Mutational analysis of a minibinder against the putative HNH nuclease YajD

An isoleucine near the N-terminus of the target, the putative HNH nuclease YajD from Bacillota, lies between two helices of a 93-residue minibinder. All structures and binding outcomes described here are computational estimates, and none has been measured.

Target sequence: MKIVKAFYKTTRWLKKRERILRRDEYLCQECKRFGKSTTAQTVHHIHPLEDHPEYGYENWNLISLCNPCHGSMHDRTTDELTEIGKRWKERASPPLVENSN

Starting binder sequence: NDEEELERIVERLMREMMFAMQDVFDRMEEEGKFDREAARRIMREYSERFEEVFKRHRPKDPDRLERRLRRRLRNMQDFFEEVLEAIEEESNQ

The two are predicted to dock like this:
């Protein structure tokens, strides 16, 4: 069993997913960048869960996307981030306030 | 420099820990047996390795980088504990 599949079944993830959808007003955040209002269908990990499980529940690492935009984040053949996925990753960083603990 | 080396080493160990935990979860599925102690043994083994890395770094100001890395490690452990609980709850139904 892949750890990633089990993660998506956790109660904490299901609650986090709903919070992110509400934060994003249930709108695709990629479409919003271009002035379009498209209903979101999933919550996407900007830094992939497989590479960064420690970011799995972090608000700054999560965005709501429609299915077409979600499918555009990774190349279907290589599973590598596309240019669109890389741009999101470059903009996503841990909040600076967390470093002051 | 020393800070870049520390971050690179810690991130490599985090990847190794993920692969080791994936192995444990794969065996749990194949055998149909929940073995929380096997997962905790991996987490404990890697916690010891992380502490050795932090000690060898000899940080002059550990509050900035070391604190950030320790928070990432704690979040990774929490991730594994959440997954373990989800799997245990399913096996008890």
């Amino acid at each position: 069993m892949k750890i990633v599949k089990a993660f998506y079944k956790t109660t904490r993830w299901l609650k986090k997913r709903e919070r992110i959808l509400r934060r994003d007003e249930y709108l695709c955040q990629e479409c919003k960048r271009f002035g379009k209002s498209t209903t979101a269908q999933t919550v996407h990990h900007i830094h992939p869960l497989e590479d960064h499980p420690e970011y799995g529940y972090e608000n700054w690492n999560l965005i709501s996307l429609c299915n077409p935009c979600h499918g555009s984040m990774h190349d279907r053949t290589t599973d590598e981030l596309t240019e669109i996925g890389k741009r999101w990753k470059e903009r996503a960083s841990p909040p600076l306030v967390e470093n002051s603990n | 420099n020393d800070e870049e080396e520390l971050e690179r080493i810690v991130e490599r160990l985090m990847r190794e820990m993920m692969f080791a935990m994936q192995d444990v979860f794969d065996r749990m599925e194949e055998e149909g047996k929940f073995d929380r102690e096997a997962a905790r043994r991996i987490m404990r083994e890697y916690s010891e390795r992380f502490e050795e890395v932090f000690k060898r770094h000899r940080p002059k100001d550990p509050d900035r980088l070391e604190r950030r890395l320790r928070r990432r490690l704690r979040n990774m452990q929490d991730f594994f504990e959440e997954v373990l609980e989800a799997i245990e709850e399913e096996s008890n139904q």

That isoleucine, target I3, meets binder M18, Q22 and F25 from helix 1 and binder F79 and F80 from helix 3. Helix 3 also reaches target F7 and R12 and the target loop carrying P53 and E54. Every mutation below is in the binder, and each mutant is built on the running best, initially the starting design.

D78E/A86Y alters helix 3, where D78 grazes target R12 and A86 rests on target T10. This mutant is predicted to outperform the starting design and becomes the running best. E78 forms a salt bridge with target R12, and Y86 spreads across target A6, K9 and T10. The longer acid and the broad ring plausibly reach surface that the shorter residues miss, though their contributions cannot be separated.

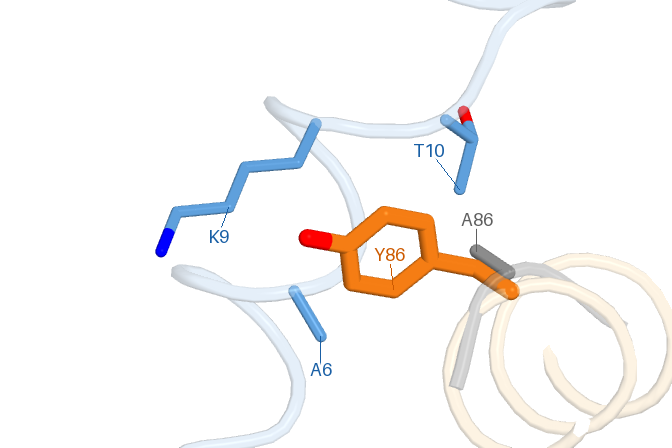
A86Y beside target A6, K9 and T10, with the old side chain in gray, the new one in orange and target residues in blue. The close-ups each come from a single predicted structure, whose polar contacts are dashed; some don't hold up in repeat predictions, and the text doesn't count them.

M21T/M76W replaces a helix 1 methionine that brushes target I3 and a helix 3 methionine lying against target P53. Next to the running best, the mutant is predicted to bind far worse. W76 contacts target P53 and E54, but binder M14 loses target E54 and binder F80 loses target I3. The rigid indole may displace neighboring side chains, although T21, still grazing target I3, could share the blame.

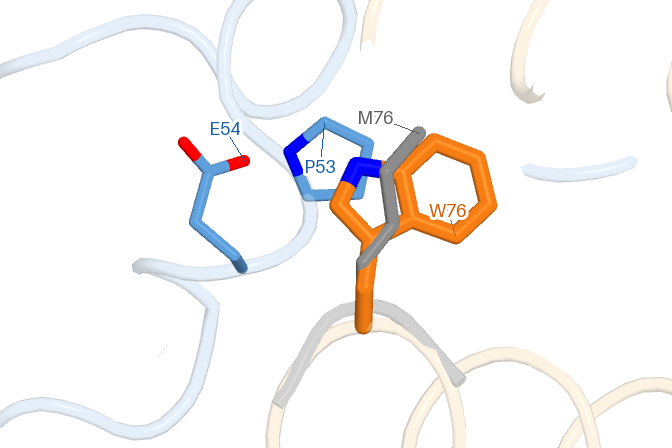
M76W with target P53 and E54.

In M18K/E82Y, the original methionine touches target I3 and the glutamate touches target R12 and Y57. The computed outcome, relative to the running best, is a large loss. K18 leaves target I3 for target P53 and a hydrogen bond to the backbone of target D51, while Y82 keeps its partners and hydrogen-bonds to target R12. A charge in a nonpolar position, or a bulky ring replacing an acid near arginine, may outweigh the new bonds.

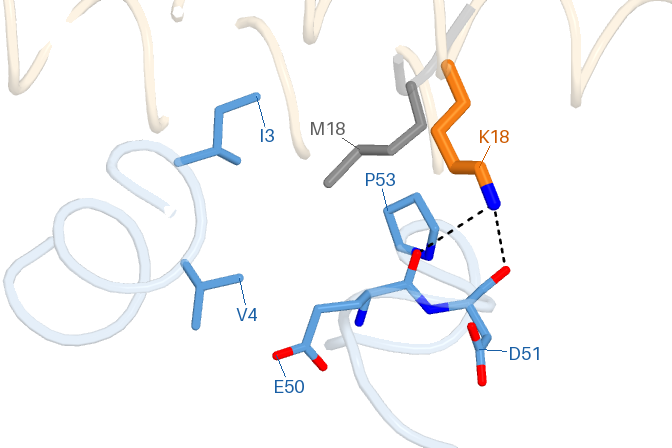
M18K among target I3, V4, E50, D51 and P53.

M18F/N75G/E82D changes the same two positions along with N75 in helix 3, which leans on target E54 and hydrogen-bonds to target E58. Predicted affinity improves, and all three mutations are carried forward. F18 settles on target P53, D82 gains a salt bridge to target R12 and a hydrogen bond to target Y57, and G75 retains little contact. Aromatic packing on proline and a better-placed carboxylate may together more than repay the loss of the asparagine.

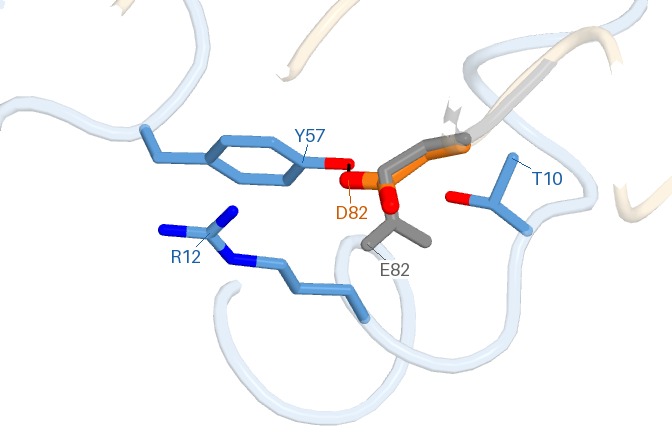
E82D with target T10, R12 and Y57.

F25K/R64K/R72K introduces three lysines. Beforehand, F25 covers target I3, R64 in helix 3 skims target E98, and R72, further along that helix, forms a salt bridge with target E54 and a hydrogen bond with target Y55. Modelled binding is much lower, and the mutant cannot be placed reliably on the target. A charge beside target I3 is a plausible cause, as is losing the branched hydrogen-bonding group of R72.

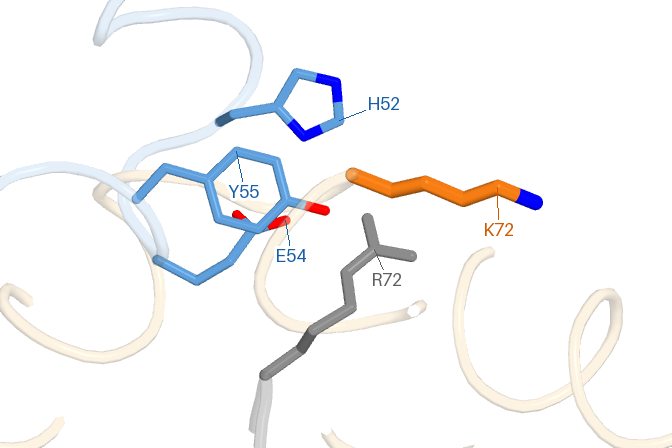
R72K laid onto the earlier design's pose, near target H52, E54 and Y55.

M76I/E78K/F80D affects helix 3, where M76 contacts target P53 and E54, E78 pairs with target R12, and F80 contacts target I3. Versus the running best, the mutant is expected to be a much weaker binder. No dependable binding geometry emerges. In the earlier arrangement, K78 would face a like charge and D80 would put an acid into nonpolar packing, either of which could be disruptive.

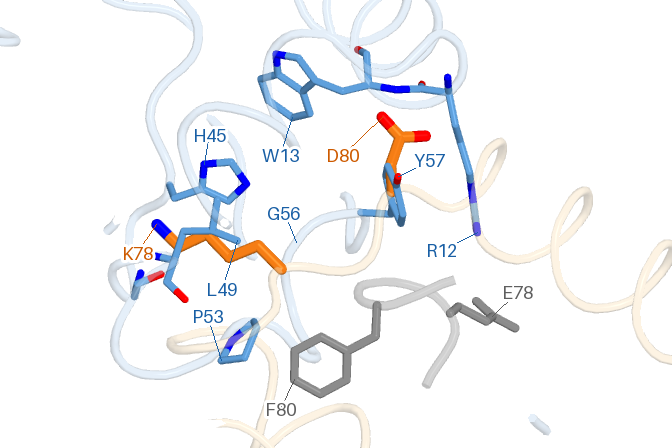
F80D and E78K laid onto the earlier design's pose, with target residues including R12, L49, P53 and Y57.

F25Y/R64F/D82Q changes the ring on target I3, the arginine grazing target E98, and the acid bonded to target R12 and Y57. The mutant roughly matches the running best in predicted binding and is not retained. Y25 stays on target I3, and F64 only brushes target V97. Q82 lies against target T10, R12 and Y57 without the polar bonds, suggesting that these are dispensable or offset by new packing of binder F18 and F79 on target V4.

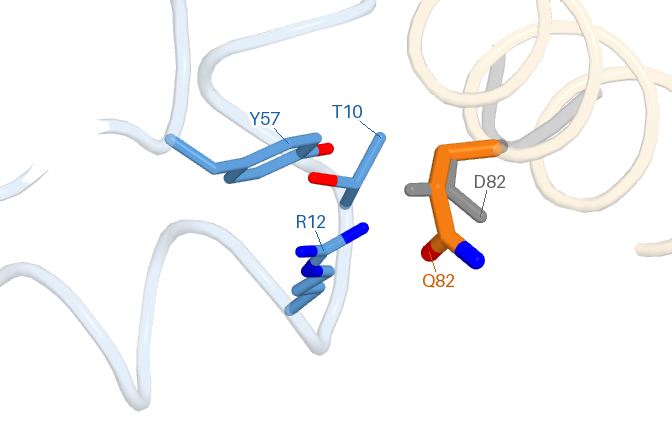
D82Q with target T10, R12 and Y57.

Q22W/R71L replaces a glutamine that contacts target K2 and hydrogen-bonds to the backbone of target M1 and I3, plus a helix 3 arginine paired with target E58. Compared with the running best, it binds far worse in the prediction. W22 touches only target M1, and L71 has no lasting contact. Poor accommodation of the large ring, loss of the salt bridge, or both may be responsible.

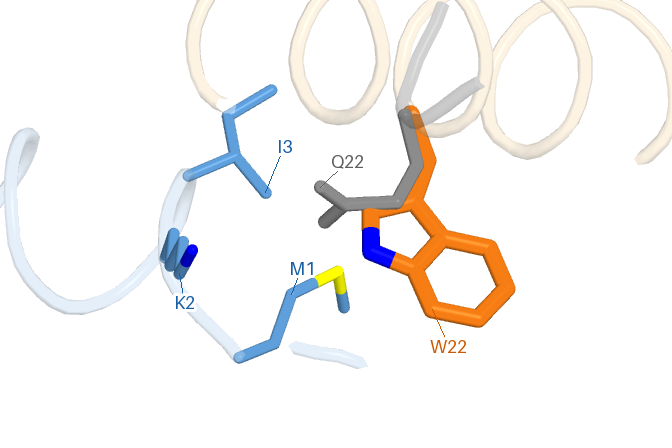
Q22W beside target M1, K2 and I3.

Q22N/E81G shortens that glutamine and removes a helix 3 side chain with no regular target partner. The predicted outcome is a wash, so the running best stands. N22 touches target I3 without the backbone hydrogen bonds, while binder F18 picks up target E50 and binder F25 picks up target K2. Those hydrogen bonds therefore seem replaceable, and their loss alone is unlikely to explain the previous result.

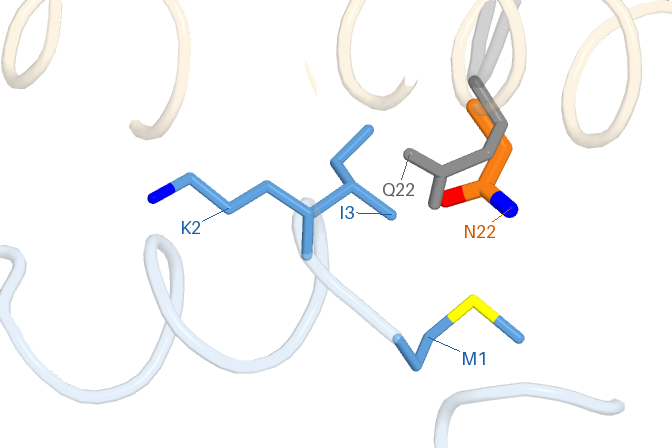
Q22N beside target M1, K2 and I3.

M28F/E90L alters one position in helix 1 and one in helix 3, neither in sustained contact with the target. Computed affinity improves, and this mutant becomes the running best. F28 remains off the interface, and L90 only just reaches target M1, so the contacts do not explain the gain.

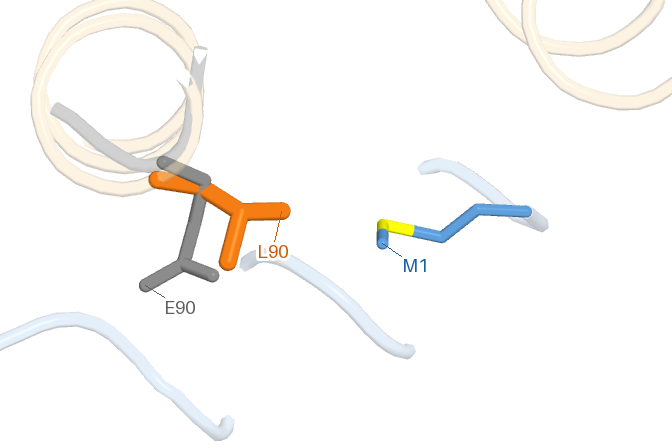
E90L near target M1.

F79Y/Y86L changes two helix 3 rings: F79 nestles among target I3, F7, L49 and P53, and Y86 covers target M1, A6 and K9. Predicted binding is sharply lower. Y79 keeps the same neighbors, whereas L86 loses target M1. Burying a hydroxyl among nonpolar residues is a likely penalty, and reduced coverage at position 86 may add to it.

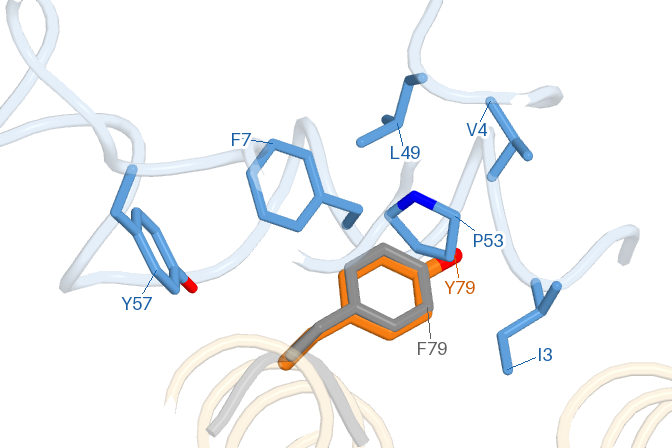
F79Y among target I3, V4, F7, L49, P53 and Y57.

E78D/V83Y shortens the acid paired with target R12 and enlarges a helix 3 valine seated against target I3, A6 and F7. Against the running best, this is predicted to be by far the weaker binder, and its placement is uncertain. Because the starting design docks with D78, the likelier cause is a tyrosine too large for the valine's space.

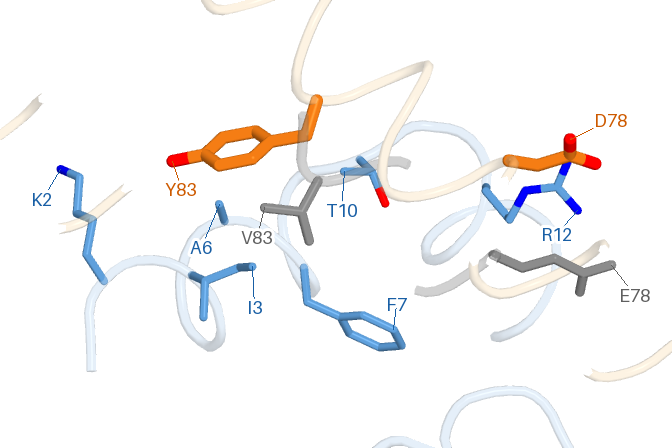
V83Y and E78D with target I3, A6, F7, T10 and R12.

Q22Y/F25I changes two helix 1 residues on target I3, with Q22 also touching target K2. The mutant is predicted to underperform the running best by a wide margin. Both new residues still reach target I3, but the backbone hydrogen bond from position 22 disappears, binder E29 loses target M1, and binder R15 bonds to the backbone of target E50 and D51. A large ring at position 22 may shift the helix, although an effect of I25 cannot be excluded.

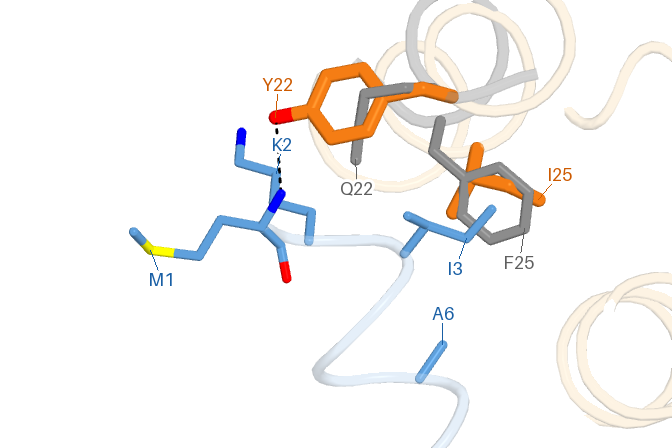
Q22Y and F25I with target M1, K2, I3 and A6.

M76Q/F80Q puts amides in place of the methionine on target P53 and E54 and the phenylalanine on target I3. Next to the running best, it is expected to bind far worse. The prediction settles on no trustworthy complex. As neither substitution adds charge, losing nonpolar packing at this pair of positions appears sufficient to disrupt the interface.

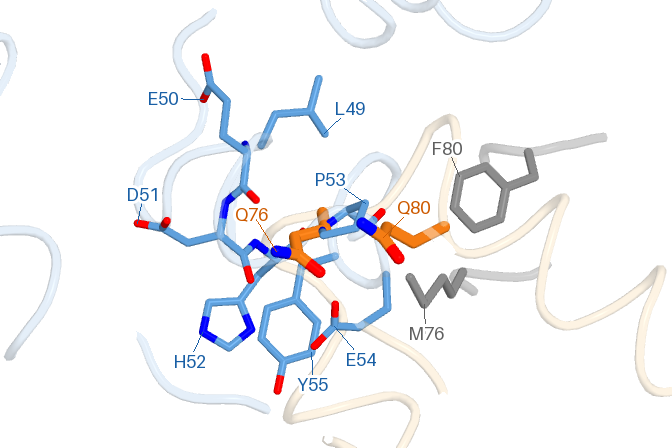
M76Q and F80Q laid onto the earlier design's pose, beside target L49 through Y55.

E78T/Y86F removes the acid paired with target R12 and the hydroxyl of the ring on target M1, A6 and K9. The computed result is essentially a tie, and the running best is kept. T78 rests against target R12 and Y57, while F86 preserves the tyrosine's contacts. Neither the salt bridge nor the hydroxyl appears essential.

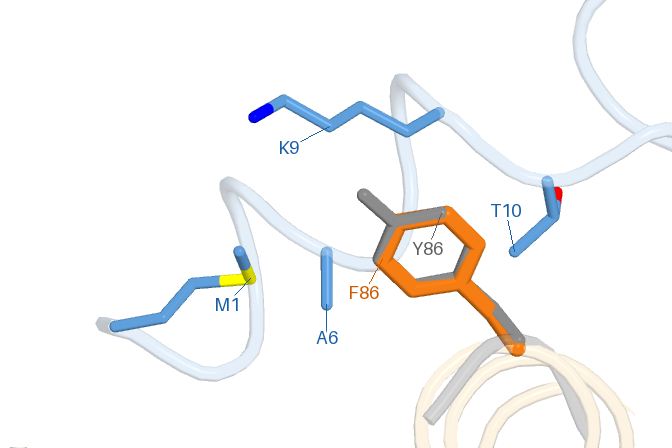
Y86F with target M1, A6, K9 and T10.

E11R/P62G/R72E changes E11 in helix 1 and P62 in a loop, both without consistent target contacts, and R72, which bonds to target E54 and Y55. Predicted affinity worsens. E72 keeps a hydrogen bond to target Y55 but brings negative charge close to target E54. This repulsion may outweigh a new salt bridge from R11 to the same glutamate, and G62 could also loosen the binder's loop.

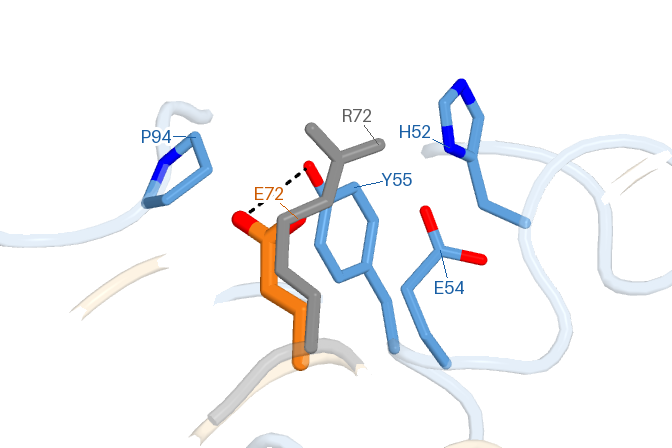
R72E with target H52, E54, Y55 and P94.

F25V/Y86W shrinks the residue on target I3 and enlarges the ring over target M1, A6 and K9. Modelled binding holds about steady, and the mutations are not adopted. V25 touches target M1 and I3, and W86 keeps the tyrosine's partners. Both positions seem to allow some variation in size.

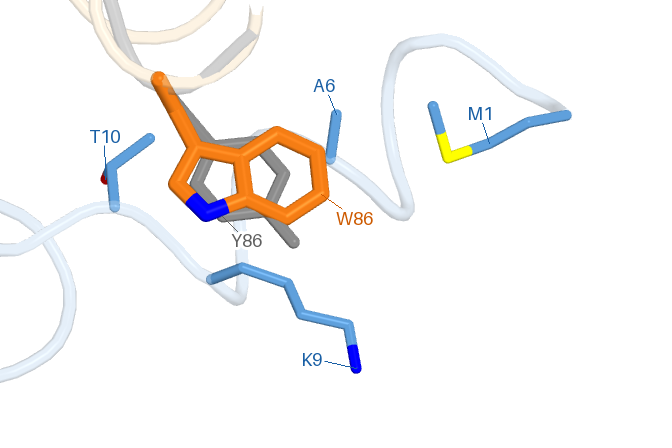
Y86W with target M1, A6, K9 and T10.

The best design overall carries M18F/M28F/N75G/D78E/E82D/A86Y/E90L. Its interface is modelled with confidence, and it is predicted to bind far better than the starting design.

Final binder sequence: NDEEELERIVERLMREMFFAMQDVFDRFEEEGKFDREAARRIMREYSERFEEVFKRHRPKDPDRLERRLRRRLRGMQEFFEDVLEYIEELSNQ

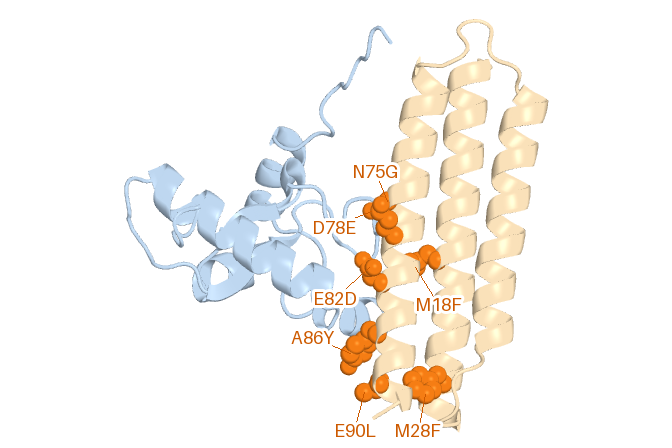
The final complex, with the target in pale blue, the binder in pale orange and side chains that differ from the start as orange spheres.

The predictions favor a binder that surrounds target I3 with nonpolar side chains and extends that surface to target F7, L49 and P53. Since the mutations come in groups, individual preferences remain inferences. On the binder, the core appears to need phenylalanine at 79, a compact residue such as valine at 83, and nonpolar packing like that of M76 and F80. Around it, the favored designs have phenylalanine at 18, an amide at 22, a largely nonpolar residue at 25, and an aromatic ring at 86 over target A6 and K9.

At the edges, the predictions favor binder R72 facing target E54. Acids at binder 78 and 82 suit target R12, though a neutral polar residue is tolerated at either. The binder changes to avoid are those that accompany predicted losses: lysine at 18, 25 or 78, an acid at 72, polar groups at 76, 79 or 80, and large rings at 22, 76, 82 or 83.